Side-chain edits in a minibinder against Darcynin 1

The target, bacterial Darcynin 1: MNYAFFVHLRATTAWLQLPRERRNALTAEHLHPLLGPGAGLAMRYFDAEAFSASCSDVMLVETPDPRAWYFFMERLRDSPLIAHPYFDVVQIVPAIEGGFEAFERHKSPGKSGELA

The starting binder, 64 residues long: SEAEIRAAFLDFVREFSAEHPDHPLRDNMLDVIEAADAGDEDGYWDAVTAYLAATAVRFVQWPR

The two are predicted to dock like this:
């Protein structure tokens, strides 16, 4: 199964007061190394400030590996990005790509159609 | 492969839950192990789902 985690983030006043160079340096030091080859996940990042009063950004993490998800978030939590804090984690919405149909095929393998 | 991912995840939850007996996710990890050891496929996927839901709660409660 492919798991997706929609992580709703809110930038803190401390983050908003940083010059762009400092924001870029913190991201390069503490986020990008968690996303390298062998991490077992993909990440996309979305600016939500214009659309949401509750969050400034949405981080989408996709992985088939429940362990990769856990390690990514534990490492991110221990980084200054979260621990300072520069961002609050407001909500996480876990989801399964393909939804109920993917789950039903997993529970009953070989029943997705007539056996040949 | 999915089988390799499952094997790696089971190794992780066995090792991590033993090493961290007071961890907030320990009971979720033990439920995964129990279902896998029993050969209970439906129970395994239910336990993995509950584990992922629990991680979502844990990481929202960041300052704890």
């Amino acid at each position: 199964m492919n798991y997706a985690f929609f992580v709703h983030l809110r930038a803190t006043t401390a983050w908003l007061q940083l010059p762009r160079e400092r924001r870029n340096a913190l991201t390069a030091e503490h986020l990008h190394p968690l996303l390298g080859p062998g991490a077992g996940l993909a990440m996309r990042y979305f600016d939500a400030e214009a659309f949401s009063a509750s969050c400034s950004d949405v981080m989408l993490v996709e992985t088939p590996d429940p362990r990769a998800w856990y390690f990514f978030m534990e490492r991110l939590r221990d980084s200054p990005l979260i621990a300072h804090p520069y961002f609050d984690v407001v909500q996480i919405v876990p989801a399964i790509e393909g939804g109920f149909e993917a789950f039903e095929r997993h529970k009953s393998p070989g029943k997705s159609g007539e056996l040949a | 492969s999915e089988a390799e991912i499952r094997a790696a995840f089971l190794d992780f939850v066995r090792e991590f839950s033993a090493e961290h007996p007071d961890h907030p996710l320990r009971d979720n990890m033990l439920d995964v192990i129990e279902a896998a050891d029993a050969g209970d496929e439906d129970g395994y996927w239910d336990a993995v789902t509950a584990y992922l839901a629990a991680t979502a709660v844990r990481f929202v409660q960041w300052p704890r």

The site combined a helical stretch of the target, including P66, R67, W69, Y70, M73, E74 and R77, with strands carrying Y3, F5 and V89 to P94. The binder's first helix lay against target residues from P64 to F71, its second touched target Y70, and its third spanned both helix and strands. All structures and outcomes here came from computation, and none was measured. Each variant was made from the best design so far, called the template, and compared with it.

1. F9A removed a ring in the binder's first helix that rested on target P66 and R67. Predicted affinity decreased sharply, and the binder could no longer be placed with confidence. A methyl group probably left too much of the proline ring and the arginine's aliphatic stem uncovered.

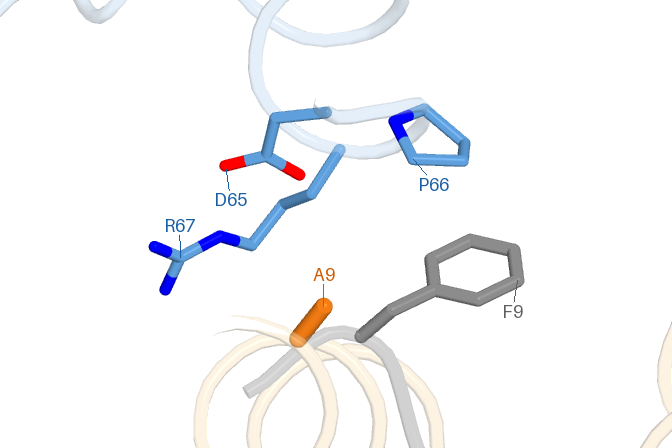
F9A laid onto the template's pose, with the old side chain gray, the new one orange, and target D65, P66 and R67 blue. These views use one predicted model apiece and draw its polar contacts as dashes; the text goes by what most predictions agree on, which may be fewer bonds.

2. Y51E replaced a third-helix tyrosine that also lay against target P66. The edit was predicted to destabilize the complex severely, and no reliable pose emerged. Proline pairs well with aromatic faces, and a carboxylate, which is costly to strip of water, was probably a poor substitute.

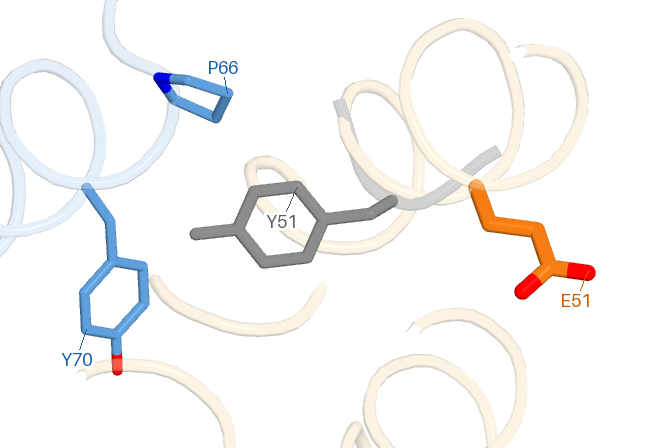
Y51E superimposed on the template's pose, with target P66 and Y70.

3. F16R, L52R and R58A came together. Binder F16 had touched target Y70, L52 had sat among target Y3, F5 and P66, and R58 had been close to the like charge of target R77. Computed binding went far down, with no dependable placement. Putting charges at two hydrophobic contacts likely outweighed any relief of repulsion, though the edits could not be separated.

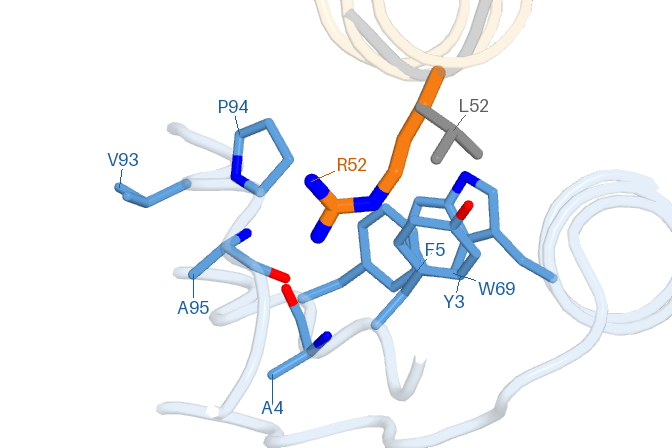
L52R laid onto the template's pose, with target residues including Y3, F5, W69 and P94.

4. H23Y, W45N and T55N changed three contacts at once. Binder H23 and T55 had hydrogen-bonded to target Y70 and W69, respectively, while W45 had leaned on target M1 and H106. This variant was far inferior by the score, and its position on the target was uncertain. Disturbed hydrogen bonds or lost packing could have contributed, but no single edit could be blamed.

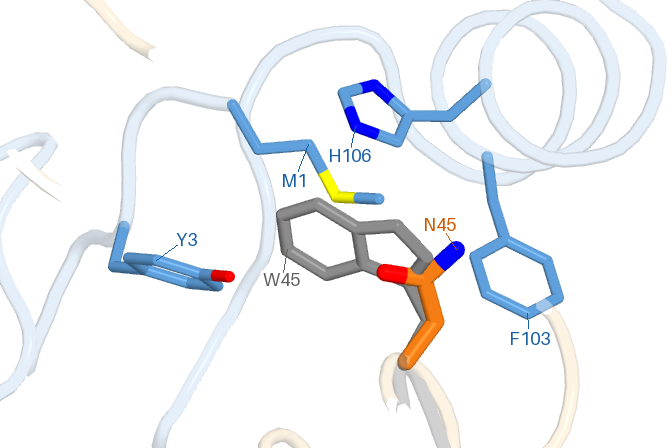
W45N superimposed on the template's pose, with target M1, Y3, F103 and H106.

5. D46M replaced a third-helix aspartate that only grazed target F103. Predicted affinity was essentially unchanged, and the template was kept. The methionine found no lasting partner, and binder E2 lost its hydrogen bond to target H106. Extra hydrophobic surface apparently had little to cover at this edge.

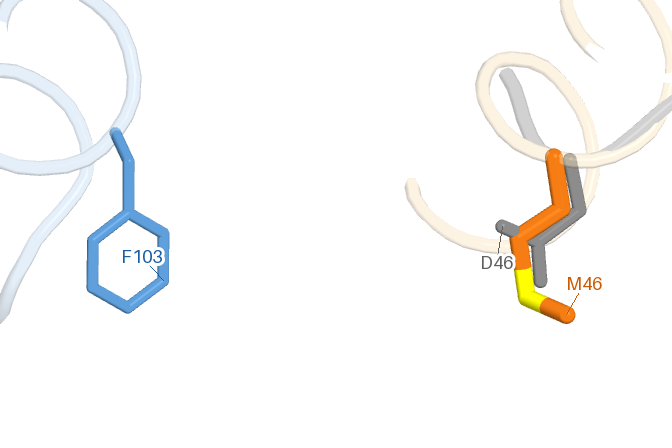
D46M beside target F103.

6. L52S shortened the third-helix leucine nestled against target Y3, F5 and P66. Computed binding went down steeply, leaving no trustworthy pose. This edit isolated position 52, and suggested that a small polar side chain could not fill the hydrophobic space between those three rings.

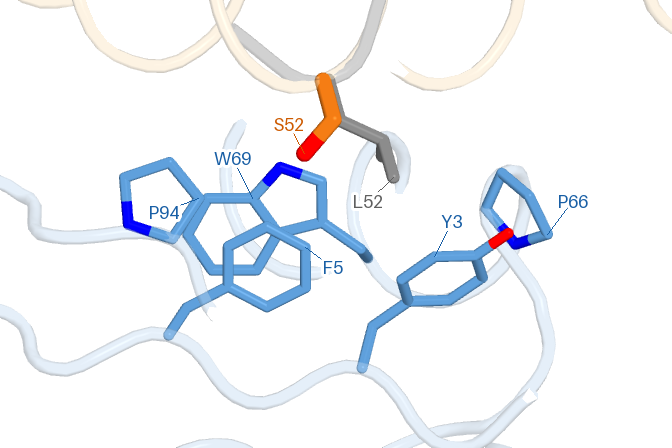
L52S laid onto the template's pose, with target Y3, F5, P66, W69 and P94.

7. W62N exchanged a tryptophan in the binder's C-terminal tail, where it had lain against target R77. The variant was superior by the score and became the template. Asparagine kept contact with R77, and binder D46, some way off, gained a salt bridge to target K107. A smaller, polar residue may have let the binder settle more comfortably, but the local contacts did not explain the gain.

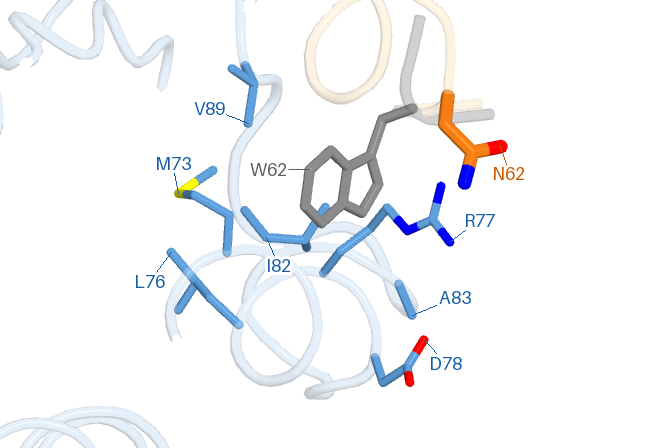
W62N with target residues including R77, D78, I82 and V89.

8. E41Q neutralized a third-helix glutamate that was in marginal contact with target H106. Computed binding held about level, so the edit was not carried forward. The glutamine hydrogen-bonded to the backbone of H106, and binder N62 gained a hydrogen bond to target D88. Such peripheral bonds compete with water, which may be why they brought no clear benefit.

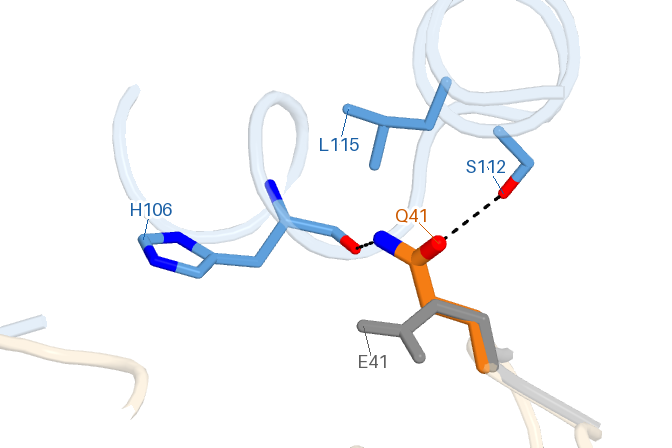
E41Q with target H106, S112 and L115.

9. I5F, V48E and A56I altered the first and third helices. Binder I5 had covered target P64 and D65, V48 had brushed target Y3 and P66, and A56 had fitted against target I92 and P94. Together the edits were predicted to destabilize the complex greatly, and no convincing arrangement was found. Crowding by the two larger side chains and burial of the new charge were both plausible causes.

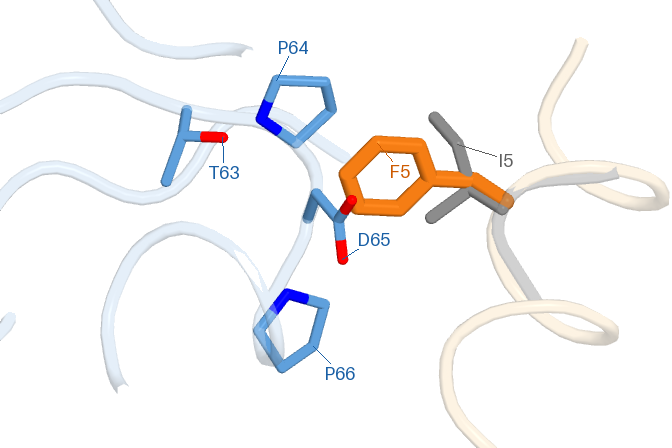
I5F superimposed on the template's pose, with target T63, P64, D65 and P66.

10. D42E added a methylene to a third-helix aspartate that contacted target K107 and hydrogen-bonded to target S108. The score hardly distinguished the variant from the template, which stayed. The glutamate kept only a glancing contact with K107, so the original interactions probably contributed little.

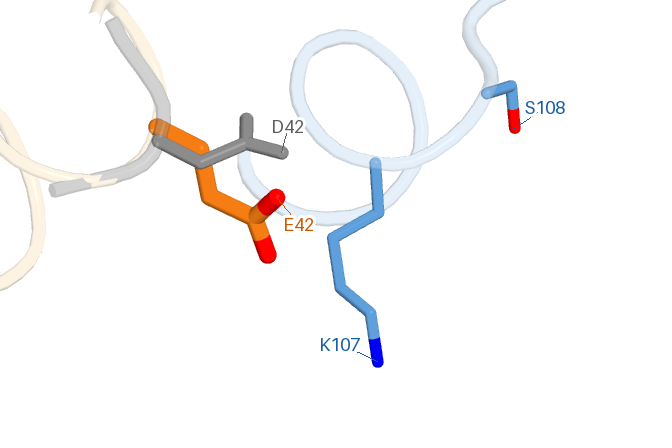
D42E beside target K107 and S108.

11. F59Y added a hydroxyl to the third-helix ring seated against target Y70, M73, E74 and R77. Predicted affinity decreased. The tyrosine kept the last three contacts and hydrogen-bonded to E74, but no longer rested on Y70. Accommodating the hydroxyl may have shifted the ring, trading useful packing for a less valuable polar bond.

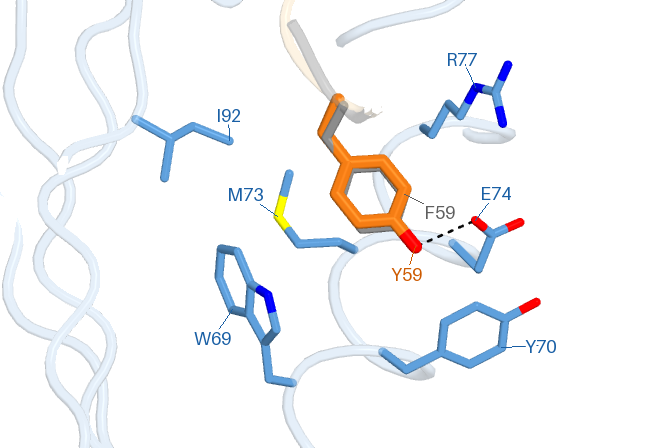
F59Y with target residues including Y70, M73, E74 and R77.

12. L52F put an aromatic ring in place of the leucine between target Y3, F5 and P66. The result was far inferior by the score, with no well-defined binding pose. Hydrophobicity alone was apparently not enough: the space seemed to suit the size and branched shape of leucine better than a larger, flat ring.

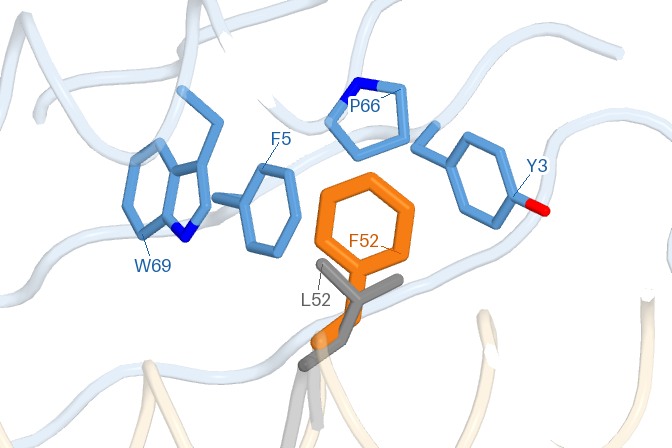
L52F with target Y3, F5, P66 and W69.

13. F12W enlarged a first-helix aromatic that lay across target R67, Y70 and F71. Computed binding went up, and this variant, which also carried W62N, became the template. Tryptophan touched the same three residues. Its broader ring probably covered the two aromatics and the arginine side chain more fully.

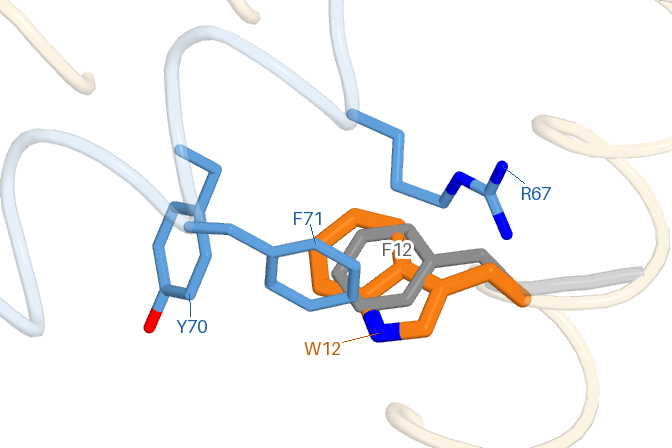
F12W with target R67, Y70 and F71.

14. V48S, L52E and Q61M all fell in the third helix. Binder V48 had lightly touched target Y3 and P66, L52 had pressed against both and target F5, and Q61 had made a main-chain hydrogen bond with target V89. A large decrease in predicted affinity followed, and the pose became unreliable. Given the earlier single edits at position 52, a carboxylate there was the likeliest cause, although this variant did not isolate it.

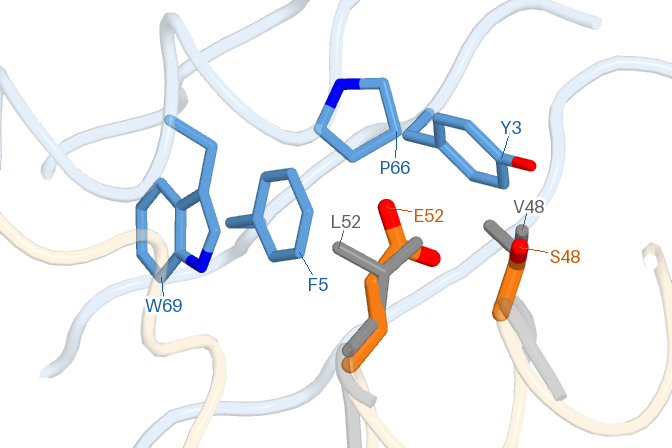
L52E and V48S laid onto the template's pose, with target Y3, F5, P66 and W69.

15. F59W enlarged the binder ring that met target Y70, M73, E74 and R77. The edit was predicted to destabilize the complex strongly. Tryptophan kept M73 and R77 but left Y70 and E74, reaching target W69, L76, I82, V89 and I92 instead. Binder T55 gained packing against target W69 and M73, and binder N62 a backbone hydrogen bond to target R77. These added contacts did not account for the loss. As with tyrosine, however, the ring had left Y70, which suggested a poorer fit along the target helix.

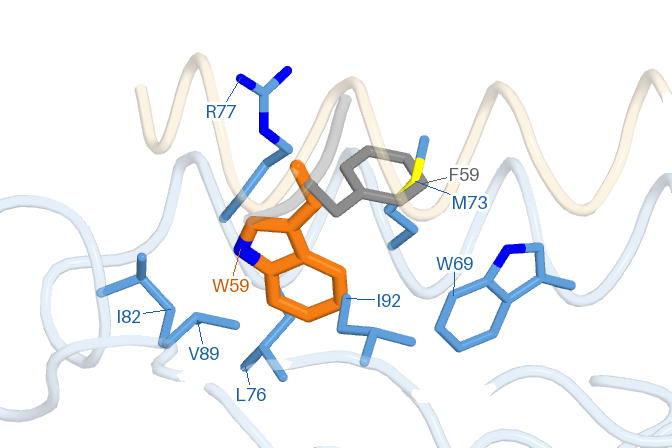
F59W with target W69, M73, L76, R77, I82, V89 and I92.

16. E2R reversed the charge of a glutamate near the binder's N-terminus that hydrogen-bonded to target H106. Computed binding went down by a wide margin. The arginine merely skimmed target M1. Binder V48 gained contact with target Y3, but binder W45 came off H106, and binder Y51 lost a hydrogen bond to the backbone of target P66. The spread of these changes suggested that this end of the binder had shifted.

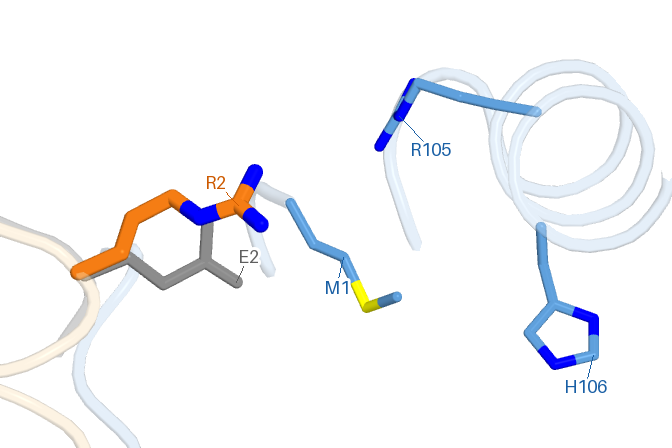
E2R with target M1, R105 and H106.

17. A8E, W45N and R58F were combined. Binder A8 had scarcely reached target R67, W45 had rested on target M1 and H106, and R58 had formed a salt bridge with target E74 while sitting near the positive target R77. Predicted affinity increased, and all three edits entered the template. Binder E8 formed a salt bridge with R67, F58 lay against R77, and N45 had no persistent contact. In the binder's tail, N62 gained a backbone hydrogen bond to target R77 and R64 a salt bridge to target D78; elsewhere, binder H23 lost its packing against target Y70. Better partners for the two target arginines plausibly explained the gain, but the credit belonged to the set.

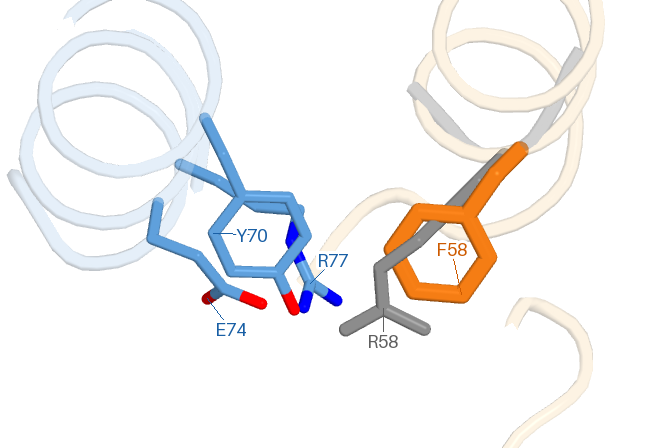
R58F with target Y70, E74 and R77.

18. I5E put an acid in place of the first-helix isoleucine covering target P64 and D65. The variant was inferior by the score. The new carboxylate sat close to that of D65, so the edit probably exchanged useful packing for repulsion.

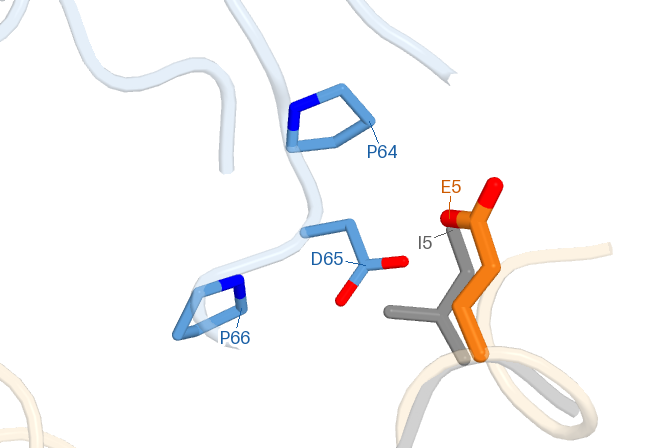
I5E with target P64, D65 and P66.

19. E41L replaced a binder glutamate that had no consistent target contact in this template. Predicted affinity stayed about where it was, and the template was retained. Leucine found no partner either, which fitted a position lying outside the main interface.

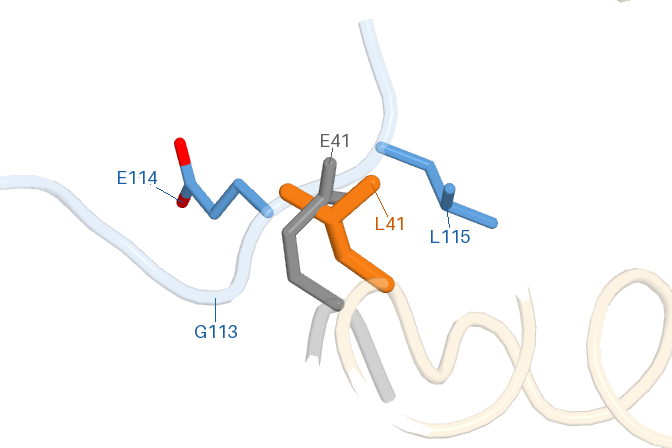
E41L with target G113, E114 and L115.

The best design was variant 17, which differed from the start by A8E, F12W, W45N, R58F and W62N. It was far superior to the start by the score, and its interface was predicted with confidence.

Its sequence: SEAEIRAEFLDWVREFSAEHPDHPLRDNMLDVIEAADAGDEDGYNDAVTAYLAATAVFFVQNPR

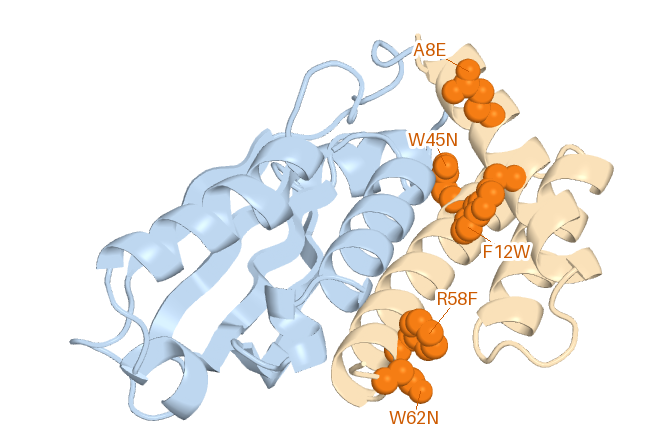
The whole final complex, with the target pale blue, the binder pale orange, and side chains that differ from the start as orange spheres.

Against this target, the predictions favored a closely fitted hydrophobic center. On the binder, that meant leucine at 52 against target Y3, F5 and P66, aromatics at 9 and 51 around target P66, and phenylalanine at 59 along target Y70, M73, E74 and R77. The preferred size depended on the position: tryptophan was favored at 12, over target R67, Y70 and F71, whereas the larger side chains tried at 52 and 59 were disfavored.

Around that center, the predictions favored keeping binder I5 over target P64 and D65, glutamate rather than arginine at binder position 2, and asparagine rather than tryptophan at 62. An acid at 8 facing target R67 and an aromatic at 58 against target R77 were favored as a set with W45N. The edits at binder positions 41, 42 and 46 made little difference. The changes to avoid, by these predictions, were shrinking or charging the central hydrophobic residues, placing an acid beside target D65, and giving up a well-seated ring for an extra hydrogen bond or a wider spread of contacts.